Student: The target is bacterial S23 ribosomal protein: MNYFKELKVWQKAIDLVTDTYLKSMTFPKEEIYGLTSQIRRSAVSVPSNIAEGCGRKSNKDFSNFLGIALGSAFEFETQLIICKNIDYINAIDFQKLEEEVHYIQNMIIKLQSTL

The starting nanobody is: DVQLVESGGGLVQPGGSLRLSCAASGFTSSIYATGWFRQAPGKEREFIGAIKWSDGSTFYAVSVKGRFTISRDNSKNTLYLQMNSLRPEDTAVYYCAAMGRNPREEHYGFVYWGQGTLVTVSS

Co-folded model of the target and the binder:
Amino acid sequence: MNYFKELKVWQKAIDLVTDTYLKSMTFPKEEIYGLTSQIRRSAVSVPSNIAEGCGRKSNKDFSNFLGIALGSAFEFETQLIICKNIDYINAIDFQKLEEEVHYIQNMIIKLQSTL
Amino acid sequence: DVQLVESGGGLVQPGGSLRLSCAASGFTSSIYATGWFRQAPGKEREFIGAIKWSDGSTFYAVSVKGRFTISRDNSKNTLYLQMNSLRPEDTAVYYCAAMGRNPREEHYGFVYWGQGTLVTVSS
Repeated sequence: MNYFKELKVWQKAIDLVTDTYLKSMTFPKEEIYGLTSQIRRSAVSVPSNIAEGCGRKSNKDFSNFLGIALGSAFEFETQLIICKNIDYINAIDFQKLEEEVHYIQNMIIKLQSTL
Repeated sequence: DVQLVESGGGLVQPGGSLRLSCAASGFTSSIYATGWFRQAPGKEREFIGAIKWSDGSTFYAVSVKGRFTISRDNSKNTLYLQMNSLRPEDTAVYYCAAMGRNPREEHYGFVYWGQGTLVTVSS
């Protein structure tokens, strides 16, 4: 079942992952097993859980996986704030990524409300 | 089958310029960005920059700020690296890479790589 690739929330989440990998390429090398690994993992978890939910048979299971995706989006935003506070990400890039993740959070909440 | 072929490497004097090309073929809808890396002898591979497939936005490493420019020819699936004000420390093998999901490796990130092209900056 490939319909998950047509969901706008999934497409936006993939775009967030792409931006996250590209921006974190510039983080200090000592973070490769620290913040770099952590923020990439939380970003990837968002579209992964959306897709997992799409493969479930019931709306209850789908909503549960959307809840996990939302939690990952909150974890991502927390890590993004940390990266800004220690100057790994400038204000312009932070604003762009924060807007992206907020849009995704809102789309997940909206989608859950329809189930 | 994703294939990346770099060209344009060679010998150049300090202060000179060089333009690298990366011809891409076999791309599927699962490719999200293409970019450039380099590896000098005895050093770790270094990210130079990338261009996003979806909107053409670019990202650059601080080490090449203001000297290198990445661009894409949308009609030809060709990625370019324009290198200006070259210095001996820019001597490296330059790699084109594509970001996507490789089913065989089950990894997300830069998973497709070209063979590399040597750039030597020497007086």

Tutor: All structures and binding effects here are computed predictions, not laboratory measurements.

Student: The first round makes the binder replacements K52->V, S57->T, F59->L and F110->G. Originally, K52 forms salt bridges with target D15 and D19, S57 grazes target K96, F59 rests on target D19, L22 and K23, and F110 on target L22 and M25. What happens?

Tutor: Predicted affinity falls sharply, so the starting design remains our baseline. No reliable binding pose emerges. Losing a charge and two aromatic rings together probably removes too much grip.

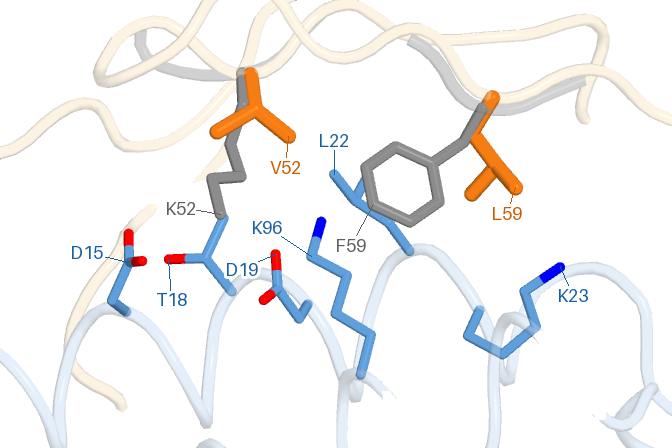
K52->V and F59->L overlaid on the earlier pose near target D15, D19 and L22, with old side chains gray, new ones orange and target residues blue. Each close-up shows one of several predicted models, with close polar atoms joined by dashes; the discussion ignores those that don't recur across predictions.

Student: What about Y32->L, K52->H and S54->K? Y32 lies against target I14 and T18, and S54 hydrogen-bonds to target D15.

Tutor: They are expected to hurt. L32 and H52 reach only target T18, and K54 finds no steady partner. Leaving both target aspartates without their partners is the likely cost.

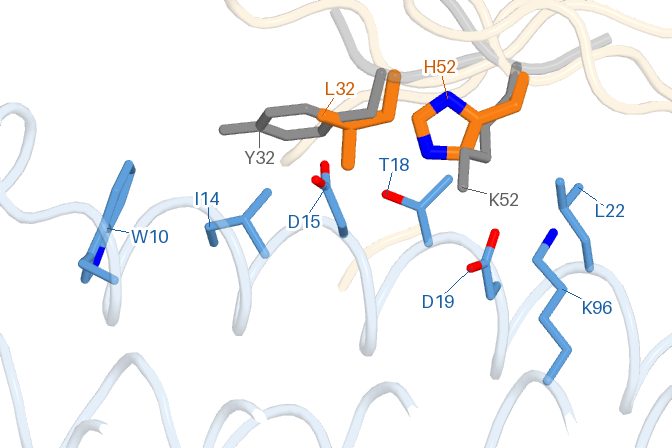
K52->H and Y32->L near target I14, D15, T18 and D19.

Student: Next come W53->S, S57->R, R101->F and E106->R. Among these, only S57 touches the target, lightly.

Tutor: This round is predicted to strengthen binding and becomes the baseline. R57 forms a salt bridge with target D19 and lies against target K96, despite their like charges. The others make no steady contact, so the bridge is a plausible cause, though it isn't isolated.

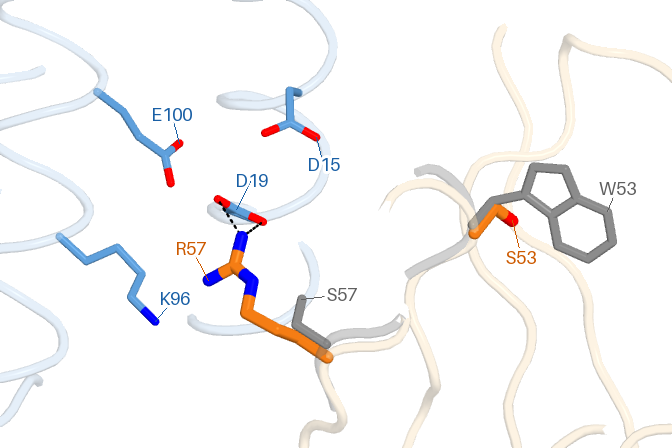
S57->R and W53->S near target D19, K96 and E100.

Student: And T58->L, M99->L and Y108->I? T58 has no steady partner, M99 covers target T18, Y21 and L22, and Y108 meets target V17 and Y21 while hydrogen-bonding to T18.

Tutor: Predicted affinity is essentially unchanged, so the baseline stays. L99 loses target L22 and I108 loses the T18 bond, but their other contacts persist. Aliphatic side chains seem adequate on this largely nonpolar patch.

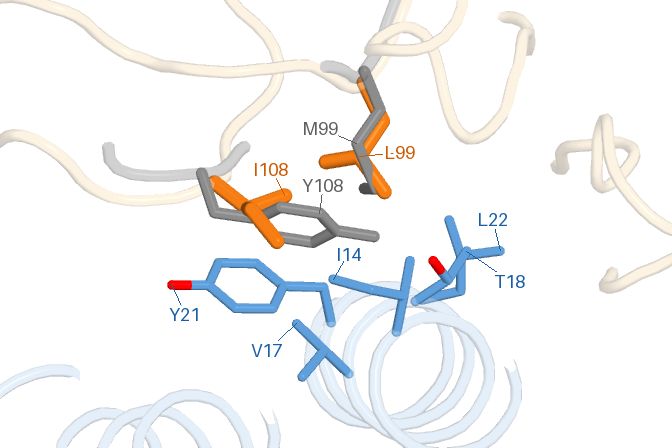
Y108->I and M99->L near target V17, T18, Y21 and L22.

Student: How do K52->R, R57->H and Y108->V fare? They change both partners of the target's aspartates and the tyrosine over its V17.

Tutor: Predicted affinity falls. R52 bridges to target D19 but not D15, H57 loses its bridge, and V108 only skims target V17 and Y21. Keeping a positive charge evidently doesn't guarantee the same pairing, and valine may be too short.

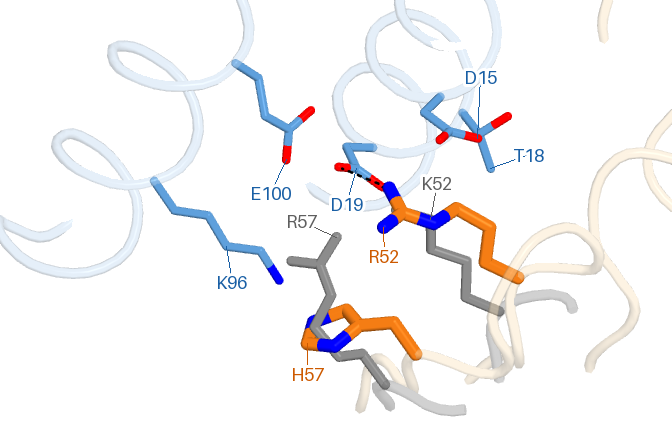
K52->R and R57->H near target D15, D19 and K96.

Student: Take R57->Q, G109->E and F110->G. R57 pairs with target D19, G109 brushes target Y21, and F110 covers target L22 and M25.

Tutor: That set is predicted to weaken binding. Q57 hydrogen-bonds to target K96 but lacks the salt bridge, E109 still only brushes Y21, and G110 loses the ring's contacts. Either loss could contribute.

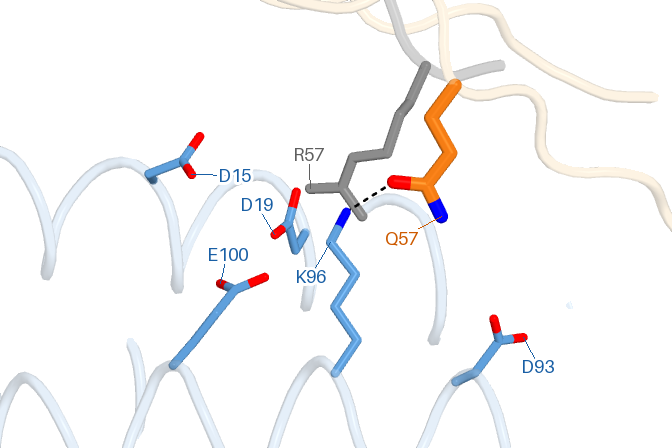
R57->Q near target D19, K96 and E100.

Student: What of A50->L, F101->V and Y108->L? A50 grazes target L22, F101 has no steady contact, and Y108 engages target V17, T18 and Y21.

Tutor: They are expected to hurt badly, and the binder can't be placed reliably. Leucine at 50 might crowd target L22, but there are no contacts to confirm that.

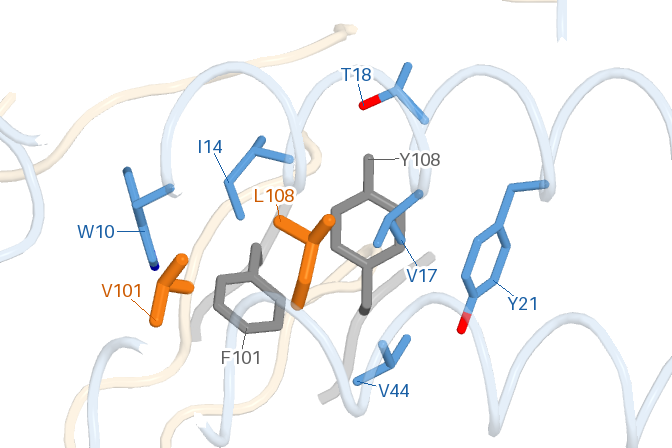
Y108->L and F101->V near target V17, T18 and Y21.

Student: Then A33->S and K52->I? A33 sits against target L22, and K52 spans the target's two aspartates.

Tutor: Binding is predicted to weaken. S33 only skims target T18 and L22, while I52 packs against both. That nonpolar contact probably can't repay the lost salt bridges.

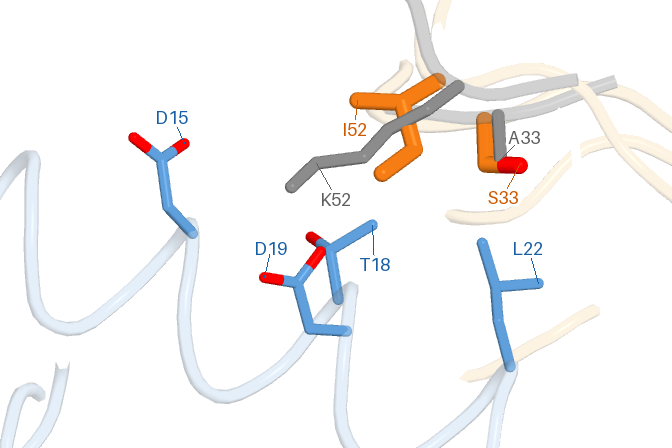
K52->I and A33->S near target D15, T18, D19 and L22.

Student: How about R57->K and G109->N, at the arginine bridging target D19 and the glycine beside target Y21?

Tutor: Here predicted affinity falls. K57 makes no bridge and merely grazes target K96, N109 has no steady contact, and binder Y32 and M99 both leave target T18. Arginine's longer reach may matter at 57.

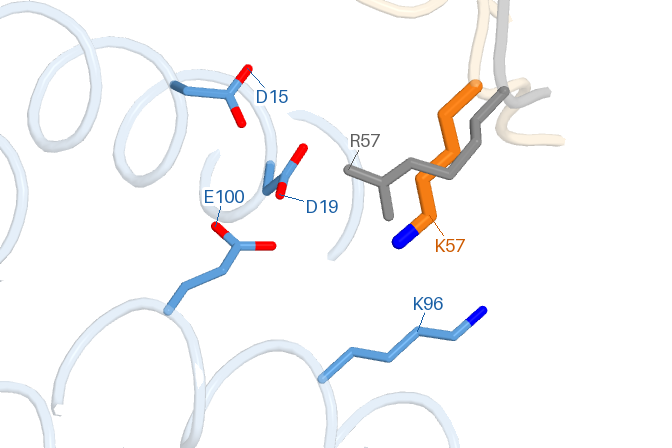
R57->K near target D19, K96 and E100.

Student: Consider K52->I, F101->Y and F110->W. K52 holds target D15 and D19, F101 lacks a partner, and F110 covers target L22 and M25.

Tutor: The combination is expected to hurt. W110 keeps those contacts and Y101 gains none, while I52 again gives up the salt bridges, making it the leading suspect.

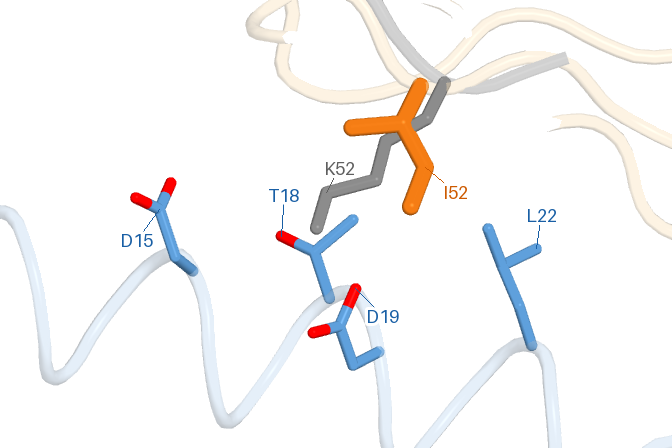
K52->I near target D15, T18, D19 and L22.

Student: And K52->Y, F101->I, Y108->W and F110->K? Those are the same positions, plus the tyrosine on target V17 and Y21.

Tutor: Predicted affinity falls steeply, with no dependable pose. Removing the charge facing the aspartates while adding one by a nonpolar patch probably mismatches both surfaces.

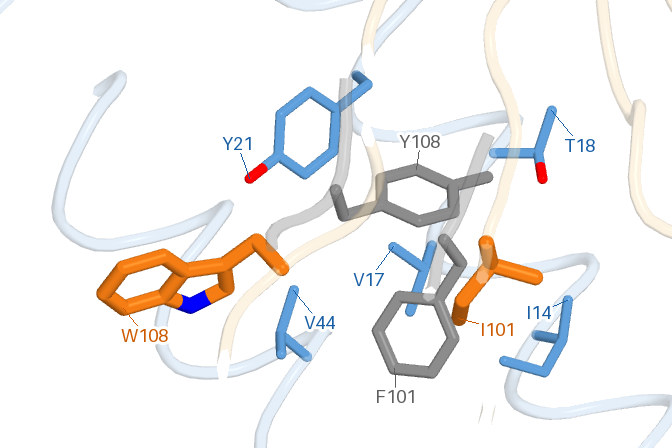
Y108->W and F101->I overlaid on the earlier pose near target V17, T18 and Y21.

Student: What do A33->R and R57->K do? A33 touches target L22, and R57 bridges to target D19.

Tutor: They are predicted to weaken binding greatly, leaving no convincing complex. The earlier design with K57 still had a pose, so I suspect arginine is too bulky for position 33.

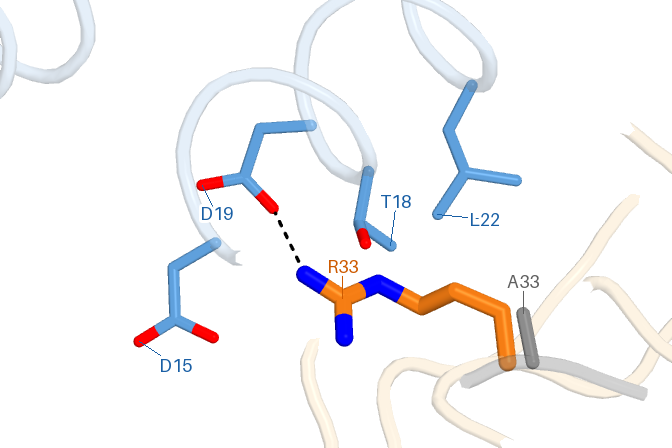
A33->R near target T18, D19 and L22.

Student: This round has Y32->N, M99->L and Y108->I. Y32 rests on target I14 and T18, while M99 and Y108 together cover target V17, T18, Y21 and L22.

Tutor: Predicted affinity rises, giving a new baseline. N32 hydrogen-bonds to target T18, L99 meets target Y21 and L22, and I108 meets target V17 and Y21. Binder F37, F59 and F101 gain target M25, D19 and V44, respectively, although F110 leaves M25. L99 and I108 were neutral alongside T58->L, so the gain may come from adding N32 or keeping T58.

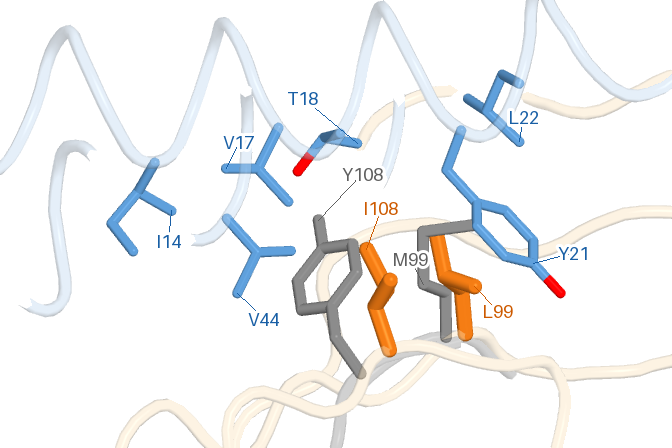
Y108->I and M99->L near target V17, Y21, L22 and V44.

Student: What about G100->V and P103->V? G100 has no steady contact, and P103 just brushes target S48.

Tutor: They are expected to help greatly, and both join the baseline. V103 settles against target F4 and W10, probably gaining hydrophobic contact from their rings, even as N32 loses target T18. V100 has no steady partner, though it could shape the CDR3 loop.

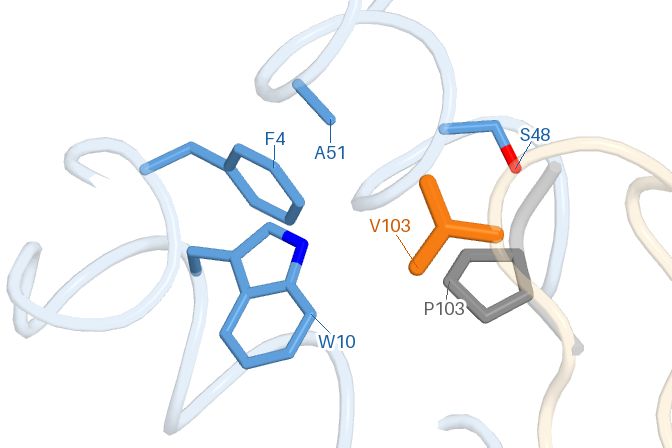
P103->V near target F4, W10 and S48.

Student: Next are R57->F and I108->Y. R57 now bridges to target D19 and E100, and I108 lies on target V17 and Y21.

Tutor: Binding is predicted to weaken substantially. F57 only grazes target K96, Y108 skims target Y21 and V44, and binder F101 loses target P47. The missing salt bridges and looser packing probably both count.

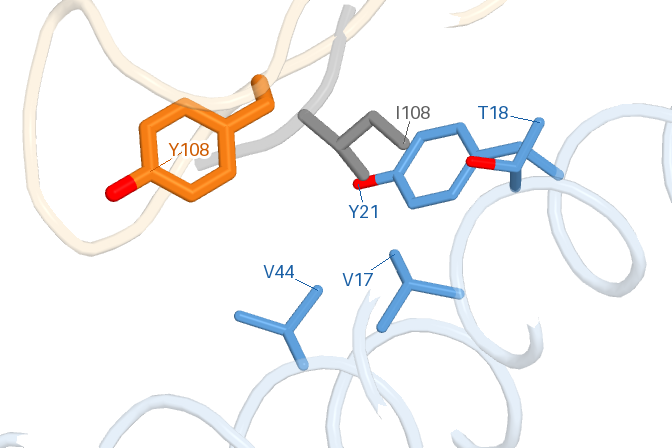
I108->Y near target V17, Y21 and V44.

Student: And S53->G, F101->Y, V103->P and I108->Y? S53 has no steady partner, F101 now covers target I14, V44 and P47, V103 meets target F4 and W10, and I108 meets target V17 and Y21.

Tutor: Predicted affinity falls a long way. G53 and P103 make no steady contact. Y101 shifts to target W10 and I14 and hydrogen-bonds to S48, while Y108 bonds to target T18 but leaves Y21. The new hydrogen bonds apparently can't offset the lost packing, including V103's.

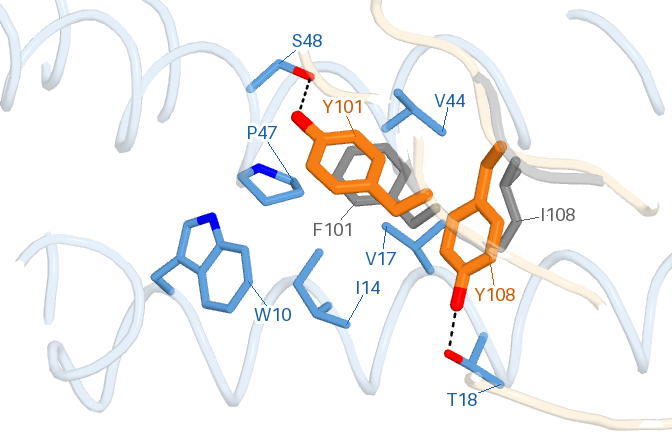
I108->Y and F101->Y near target W10, I14, T18 and S48.

Student: Which design comes out best overall?

Tutor: The one carrying Y32->N, W53->S, S57->R, M99->L, G100->V, R101->F, P103->V, E106->R and Y108->I, with predicted affinity far above the start: DVQLVESGGGLVQPGGSLRLSCAASGFTSSINATGWFRQAPGKEREFIGAIKSSDGRTFYAVSVKGRFTISRDNSKNTLYLQMNSLRPEDTAVYYCAALVFNVRERHIGFVYWGQGTLVTVSS

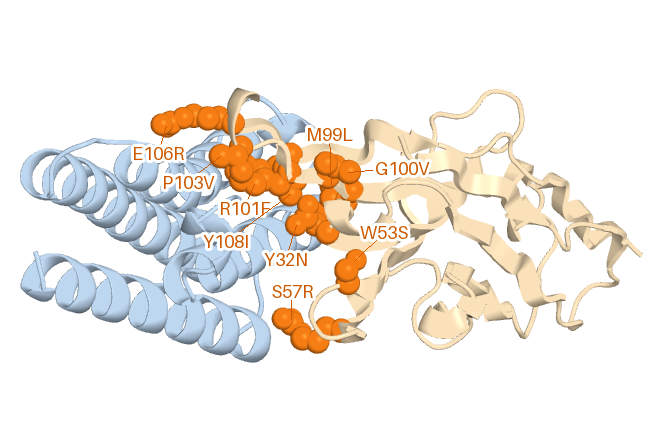
The final complex, with the target pale blue, the binder pale orange and side chains changed from the start as orange spheres.

Student: So what does this target want from a binder?

Tutor: The predictions favor positive charges facing its acidic residues: lysine at 52 for target D15 and D19, and arginine at 57 for target D19 and E100. In the best design, binder S54 also hydrogen-bonds to target D15, and binder R106 pairs with target E52.

They also favor broad nonpolar coverage. Binder L99, I108 and F110 cover target V17, Y21, L22 and M25, supported by binder F37, F47 and F59. Binder F101 reaches target I14, V44 and P47, and V103 reaches target F4 and W10.

Because replacements come in groups, the warnings are inferences: avoid replacing K52 or R57, stripping the ring from 110, restoring proline at 103, or putting bulky side chains at 33 and 50, where alanines sit close to target L22.